Interviewer: The target is PTS ascorbate transporter subunit IIB from Nocardiopsis gilva, possibly a single domain of it: MKILAVCGMGIGTSVILTTNISKAAHDLGLDAEIEVADIWTADGAAADADVVMTSGELAAELGDVGVPVAVIDDFLDADEVRARLAAAIGH

The starting antibody Fv, numbered sequentially along each chain, is: VH: EVQLQQSGPELVQPGASVKISCKTSGYNITGLFTHWVKQSHGKSLEWIGGIIPSNGVSSYKQSFKDKATLTVDKSSSTAYMELNSLTSEDSAVYYCATNLFAYWGQGTLVTVSA VL: DILLTQSPAILSVSPGERVSFSCRASQSVNILLHWFQQRINGSPRLLIEYASRLASGIPSRFSGSGSGTDFTLTINSVESEDIADYYCQQIFGDEFTFGSGTKLEIK

The two are predicted to dock like this:
Amino acid sequence: MKILAVCGMGIGTSVILTTNISKAAHDLGLDAEIEVADIWTADGAAADADVVMTSGELAAELGDVGVPVAVIDDFLDADEVRARLAAAIGH
Amino acid sequence: EVQLQQSGPELVQPGASVKISCKTSGYNITGLFTHWVKQSHGKSLEWIGGIIPSNGVSSYKQSFKDKATLTVDKSSSTAYMELNSLTSEDSAVYYCATNLFAYWGQGTLVTVSA
Amino acid sequence: DILLTQSPAILSVSPGERVSFSCRASQSVNILLHWFQQRINGSPRLLIEYASRLASGIPSRFSGSGSGTDFTLTINSVESEDIADYYCQQIFGDEFTFGSGTKLEIK
């Protein structure tokens, strides 16, 4: 499956979020490919994704992208990231 | 068992280029940064930049933008860094590292001889 | 650039002593600060992530504290294998930076 992380402009937020997504996918037994986009490229990237993972602020800015969107309140919270991913994919 | 295996030491002349490699095993690098870090003798670590294989997104420290070029070959799980127009100030050990810097390569010594 | 200032440059202690390393940031990095150990001829090794979270496989004698601009790495009881250079790193900004390092010597 393909997971799209939509992050702000800083490399640090994408490193944090993608690390926790990778851990969540492993813990859930998913064969996942992770991609990163910013808000400007996210619509195009979301067309090929199975799930989008992002903040509430960016989720609101994205609007409806045609795939499930997991909203993460704290990118540093690995347990939240796993729970939100699981819910978004129907686990 | 994440491992990052770097290419061997390089002795090069000023003005030349060098390309060093970092092969990753036990770790899916597709959507995650591979970072490069410079360490000159007796000095601290400097982040050079990072690259994501899946979409080619790269980020560079501004001072390295014209010095380093990062590429990746997904099929071999190998990241590359090319350093151009070498001077003695480029003599250092260069490391690759994983997304959150939890795993590092063994380092590649680059020596630019006069 | 976010400047990280480590002090002192060299710590010299006896086995079994408690030692603390200081890292100060030129602006707030929240808790987005990591600590690394580098032994002679070795690669950097992640000790502490996010200011205070012990990395996988790291002995419990290591701990980290702080937030904002002022951070501390502590070794509760120094062992001979702890002879190394220690670096802090921030991942808050648009470019990652490392501190200048503190060398730990055993008397």

Where does it sit?

Designer: Along the target's helical stretch from I11 to H26, beside the strand from A32 to V36 and the loop residue L76. The heavy-chain loops meet helix and strand, while the light chain covers I16 and L76 and shares I11. Every structure and binding outcome here is a computer prediction, not a measurement.

Interviewer: The first step makes light-chain I31T and Y50W. What do the original residues touch?

Designer: Both lie against the target's L76, and Y50 also reaches I16. The variant is a much poorer predicted binder, with no reliable placement on the target. A small polar threonine may cover L76 badly, or tryptophan may crowd it.

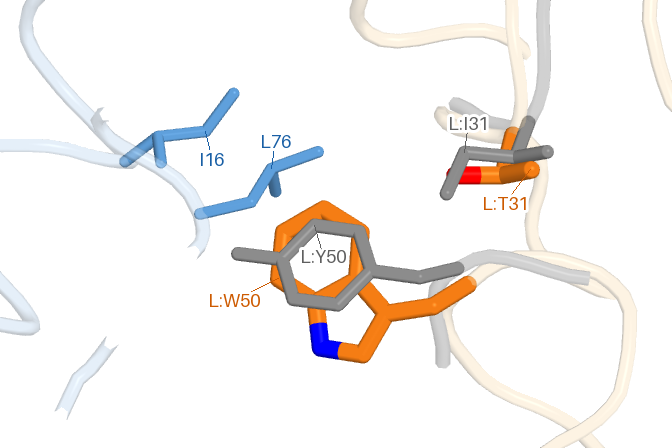
Light-chain I31T and Y50W by target I16 and L76, with old side chains gray, new ones orange and target residues blue. The close-ups each come from a single predicted structure, whose polar contacts are dashed; the description keeps to bonds found in a majority of the models.

Interviewer: What about heavy-chain G31D and F33N, in CDR-H1?

Designer: G31 makes a backbone-to-backbone hydrogen bond with the target's I34, and F33 rests on I11 and V15. This is a far poorer predicted binder, again without a dependable pose. Asparagine probably cannot replace a ring on that nonpolar patch, and aspartate may hinder the backbone's close approach.

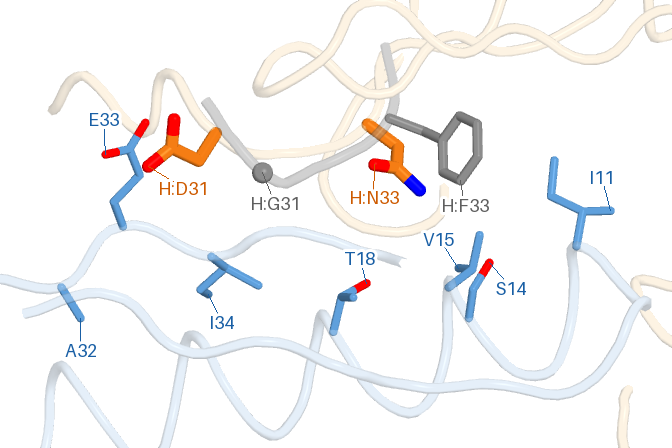
Heavy-chain G31D and F33N, overlaid on the earlier pose, near target I11, V15 and I34.

Interviewer: And heavy-chain S54G with N99L?

Designer: S54, in CDR-H2, grazes the target's I34 and E35. N99, in CDR-H3, hydrogen-bonds to T18, T19 and the V15 backbone. The result is a far better predicted binder and becomes the running best. G54 makes no lasting contact, and L99 lies against the target's K23, presumably its hydrocarbon stem. Heavy-chain Y27 now meets S22 and H26, and N28 bonds to the A32 backbone, while the G31 bond to I34 goes. Giving up asparagine's bonds may let CDR-H1 settle differently, though neither substitution is tested alone.

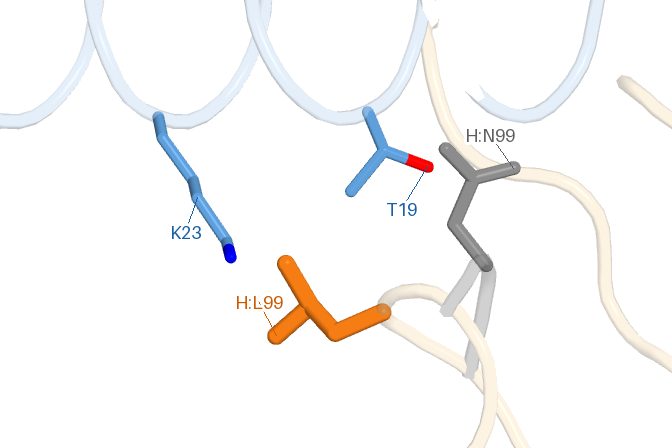
Heavy-chain N99L near target T19 and K23, with the old binder overlaid on the new pose.

Interviewer: From there, what do heavy-chain I52H and L100Y do?

Designer: I52 touches the target's T18, and L100 sits against V15, I16 and T19. Out comes a much poorer predicted binder whose position is uncertain. Rigid, partly polar rings may fit badly this close to the helix.

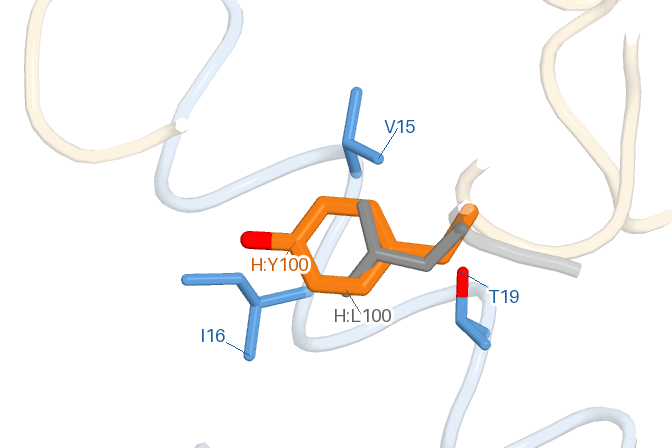
Heavy-chain L100Y beside target V15, I16 and T19.

Interviewer: Suppose heavy-chain L99Y is paired with light-chain I91S.

Designer: L99 contacts the target's K23, and I91, in CDR-L3, contacts I16. That pairing is a poorer predicted binder. Y99 moves to T19 and S91 only brushes G12. New strand contacts appear, but heavy-chain Y27 leaves S22 and N28 loses its bond to A32. Serine is likely too small to cover I16, and tyrosine may shift the heavy chain.

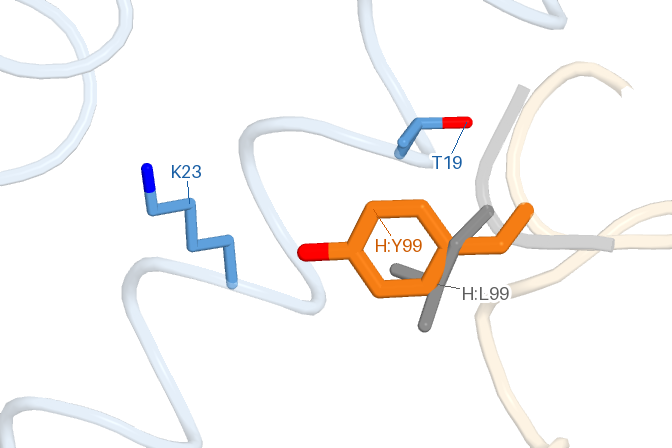
Heavy-chain L99Y with target T19 and K23.

Interviewer: How about light-chain I91R and D94E?

Designer: I91 covers the target's I16, while D94 skims G10 and I11. The design is a much poorer predicted binder. E94 skims the same residues, but R91 leaves I16 and just grazes G12. I suspect the lost nonpolar contact, along with a charge placed in greasy surroundings.

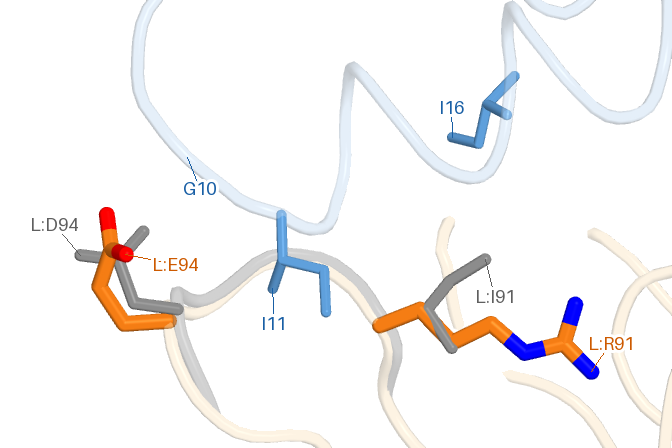
Light-chain I91R and D94E near target G10, I11 and I16.

Interviewer: What happens with heavy-chain G31R and L32F?

Designer: In the running best, the G31 backbone hydrogen-bonds to the target's T18 and S22, and L32 leans on S22. We get a far poorer predicted binder with no trustworthy pose. The loop hugs the helix here, so it may lack room for the added bulk.

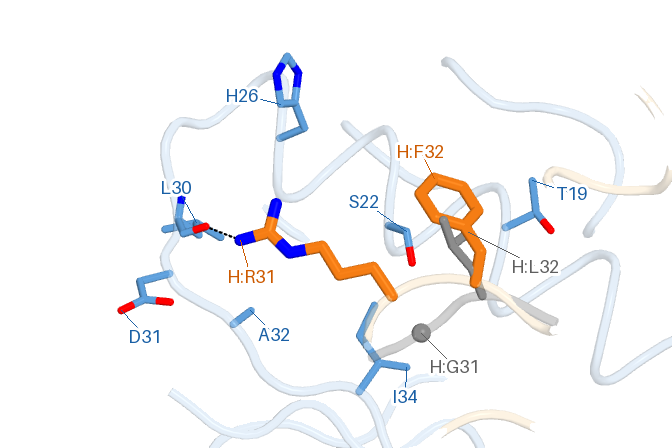
Heavy-chain G31R and L32F near target T19, S22, H26 and I34.

Interviewer: And light-chain L32F with Y50V?

Designer: This L32 touches the target's I16 and L76, and Y50 touches L76. It is a much poorer predicted binder. F32 keeps both partners, but V50 hardly reaches L76. Losing tyrosine's broad face is a plausible cause, although phenylalanine could also fit less well.

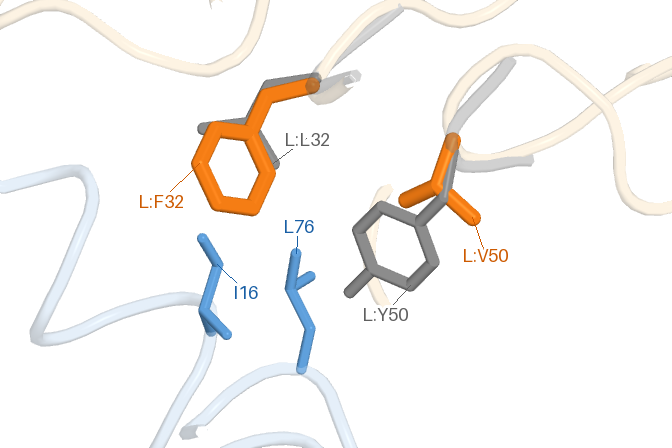
Light-chain L32F and Y50V by target I16 and L76.

Interviewer: Take heavy-chain T30P and F33V.

Designer: T30 lightly brushes the target's strand from A32 to I34, and F33 spans I11, S14 and V15. Together they make a far poorer predicted binder. P30 only grazes A32, V33 trades its three partners for T18, and heavy-chain N28, G31 and L32 each lose a contact. Valine probably lacks the reach, and proline may distort the loop.

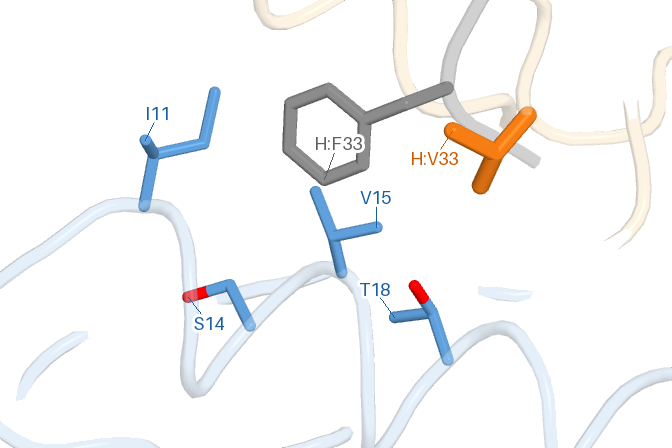
Heavy-chain F33V with target I11, S14, V15 and T18.

Interviewer: What of heavy-chain L32M and light-chain R53D?

Designer: That L32 rests on the target's S22, and R53 has a faint contact with L76. This one is a poorer predicted binder. M32 scarcely meets S22, D53 has no stable partner, and heavy-chain L99 comes off K23. Flexible methionine may brace the loop less well, but the charge reversal could matter too.

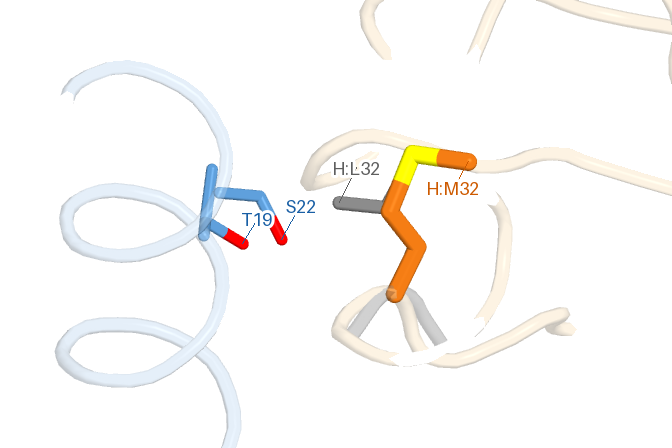
Heavy-chain L32M near target T19 and S22.

Interviewer: What if heavy-chain F33Y accompanies the reversion L99N?

Designer: F33 covers the target's I11, S14 and V15, and L99 meets K23. The combination is a much poorer predicted binder. Y33 keeps those partners, and N99 regains its hydrogen bonds, but heavy-chain Y27 and N28 lose their hold on S22, H26 and A32. That mirrors the earlier gain, suggesting that asparagine favors a less useful seating, though tyrosine's hydroxyl may contribute.

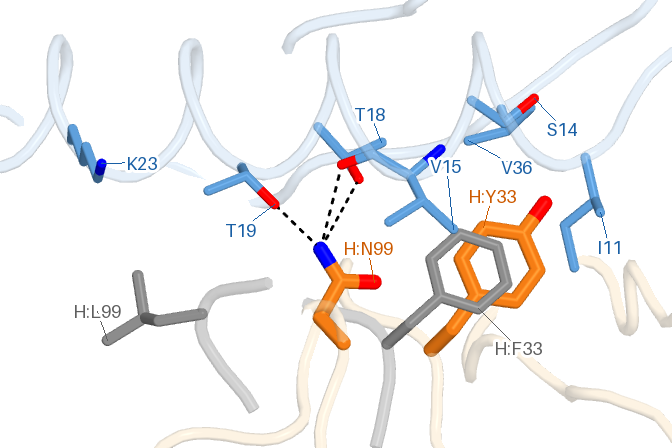
Heavy-chain F33Y and L99N near target I11, V15, T18, T19 and K23.

Interviewer: And heavy-chain L100D with light-chain F96Y?

Designer: L100 contacts the target's V15, I16 and T19, while F96 contacts I11 and G12. The variant is a comparable predicted binder, and the running best stays. D100 keeps only V15, Y96 keeps only I11, and light-chain I91 leaves I16, while heavy-chain T30 gains E33. The contacts don't explain why so much loss is tolerated.

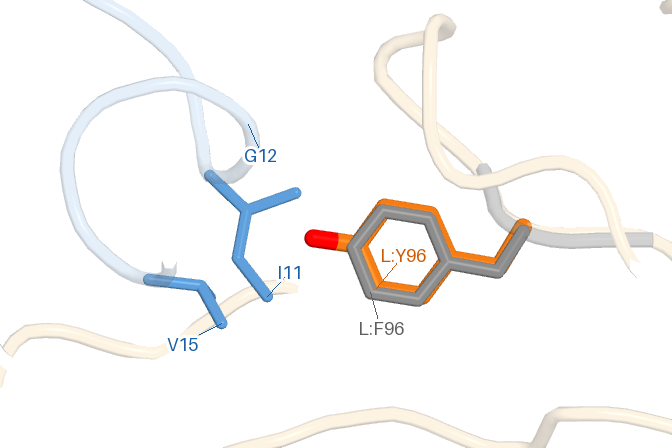
Light-chain F96Y by target I11, G12 and V15.

Interviewer: How does light-chain F96Y fare alongside heavy-chain S59H?

Designer: S59 touches the target's I11, as F96 does. Here the design is a poorer predicted binder. H59 reaches G10 and I11, and Y96 again keeps I11, but heavy-chain F33 loses it and light-chain I91 leaves I16. Since F96Y was tolerated in the previous pairing, histidine crowding I11 is the likelier cause.

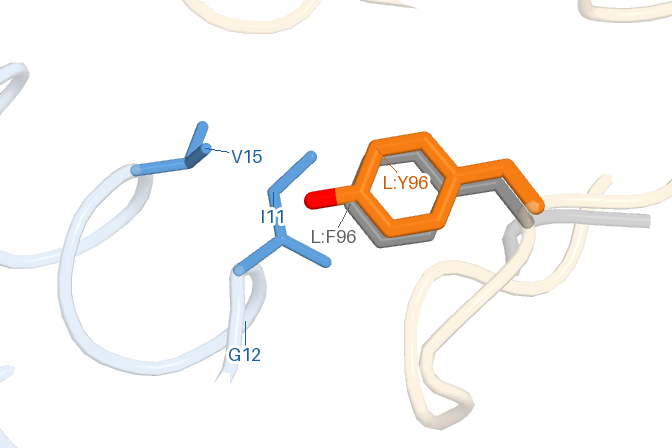
Light-chain F96Y with target I11, G12 and V15.

Interviewer: What about heavy-chain T30S and S58T?

Designer: T30 skims the target's A32, E33 and I34, and S58 has no consistent contact. This is a better predicted binder, and both substitutions enter the running best. S30 hydrogen-bonds to the backbones of A32 and I34 and lies against E33, while T58 stays clear. Shedding a methyl group may let residue 30 approach the strand, though an indirect effect of T58 remains possible.

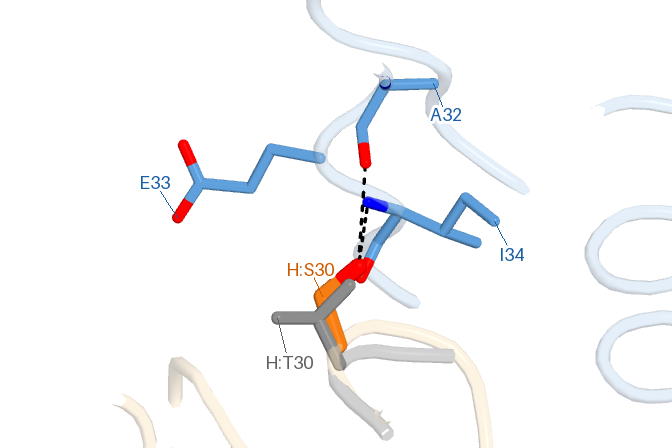
Heavy-chain T30S beside target A32, E33 and I34.

Interviewer: On that background, heavy-chain F33W and I52L?

Designer: F33 spans the target's I11, S14 and V15, and I52 bridges T18 and V36. They yield a poorer predicted binder. W33 keeps I11 and V15 and hydrogen-bonds to T18, while L52 shifts to E35 and V36. Heavy-chain Y27, N28 and S30 each lose a contact, so the changed shapes may be unseating CDR-H1.

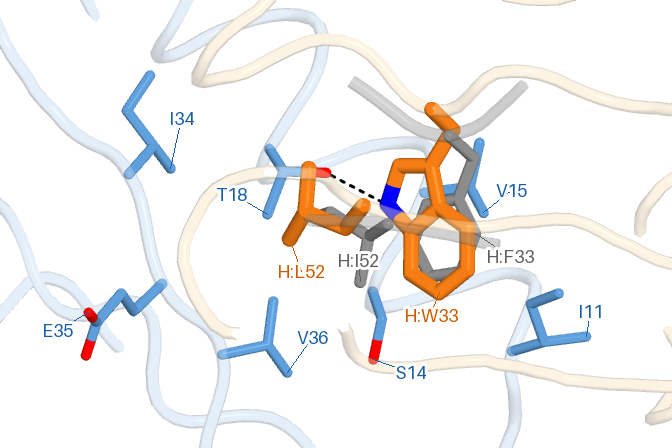
Heavy-chain F33W and I52L near target I11, V15, T18, E35 and V36.

Interviewer: And heavy-chain F33W with light-chain F92H?

Designer: F33 has the same three partners, and F92 has no regular target contact. The outcome is an about equally good predicted binder, so neither substitution is kept. W33 again bonds to T18, H92 stays off the target, and the neighboring CDR-H1 contacts survive. Tryptophan seems acceptable, which points toward I52L, or its combination with tryptophan, in the previous decline.

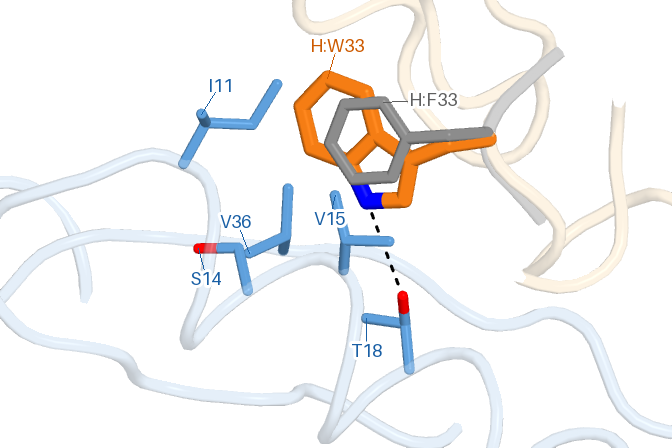
Heavy-chain F33W with target I11, S14, V15, T18 and V36.

Interviewer: What do light-chain L32V and I91L do?

Designer: Both original residues touch the target's I16, and L32 also meets L76. The variant is a far poorer predicted binder. V32 only just reaches I16, L91 merely grazes G12, and heavy-chain Y27 and S30 lose contacts too. Both replacements are nonpolar, so length and branching appear to matter.

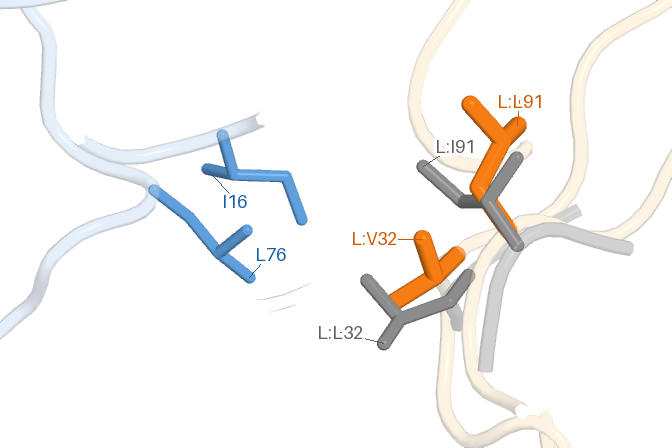
Light-chain L32V and I91L by target I16 and L76.

Interviewer: Which design comes out best overall?

Designer: The one with heavy-chain T30S, S54G, S58T and N99L and the original light chain. It is a far better predicted binder than the start, with a confidently modelled interface: VH: EVQLQQSGPELVQPGASVKISCKTSGYNISGLFTHWVKQSHGKSLEWIGGIIPGNGVTSYKQSFKDKATLTVDKSSSTAYMELNSLTSEDSAVYYCATLLFAYWGQGTLVTVSA VL: DILLTQSPAILSVSPGERVSFSCRASQSVNILLHWFQQRINGSPRLLIEYASRLASGIPSRFSGSGSGTDFTLTINSVESEDIADYYCQQIFGDEFTFGSGTKLEIK

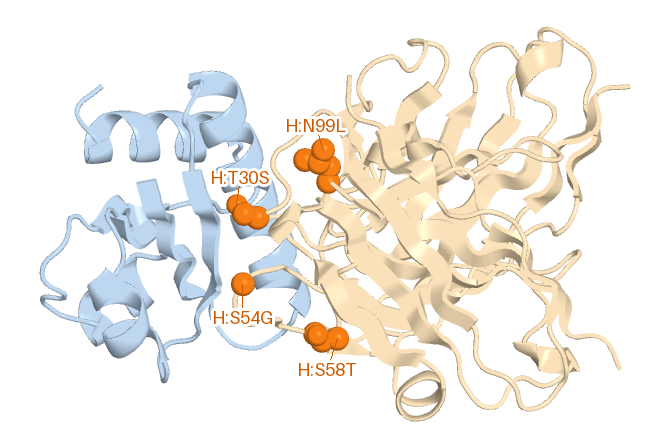
The final complex, with the target pale blue, the binder pale orange and side chains that differ from the start as orange spheres.

Interviewer: So what does this target want from a binder?

Designer: The predictions favor nonpolar cover for its I11, V15, I16 and L76. That means an aromatic at heavy-chain 33, phenylalanine or tryptophan, supported by heavy-chain W47 and light-chain F96, with light-chain I31, L32, Y50 and I91 around I16 and L76.

Farther along the helix, they favor heavy-chain L99 against K23, Y27 against S22 and H26, and compact G31 and L32 close to S22. The target's strand takes backbone hydrogen bonds from heavy-chain N28, S30 and N55, nonpolar contact at V36 from heavy-chain I52, and a salt bridge between E33 and heavy-chain K74.

With the caution that substitutions came in pairs, the predictions argue against shrinking or reshaping the side chains around I16 and L76, enlarging heavy-chain 31 and 32, removing the ring at heavy-chain 33, or restoring asparagine at heavy-chain 99 merely for its hydrogen bonds.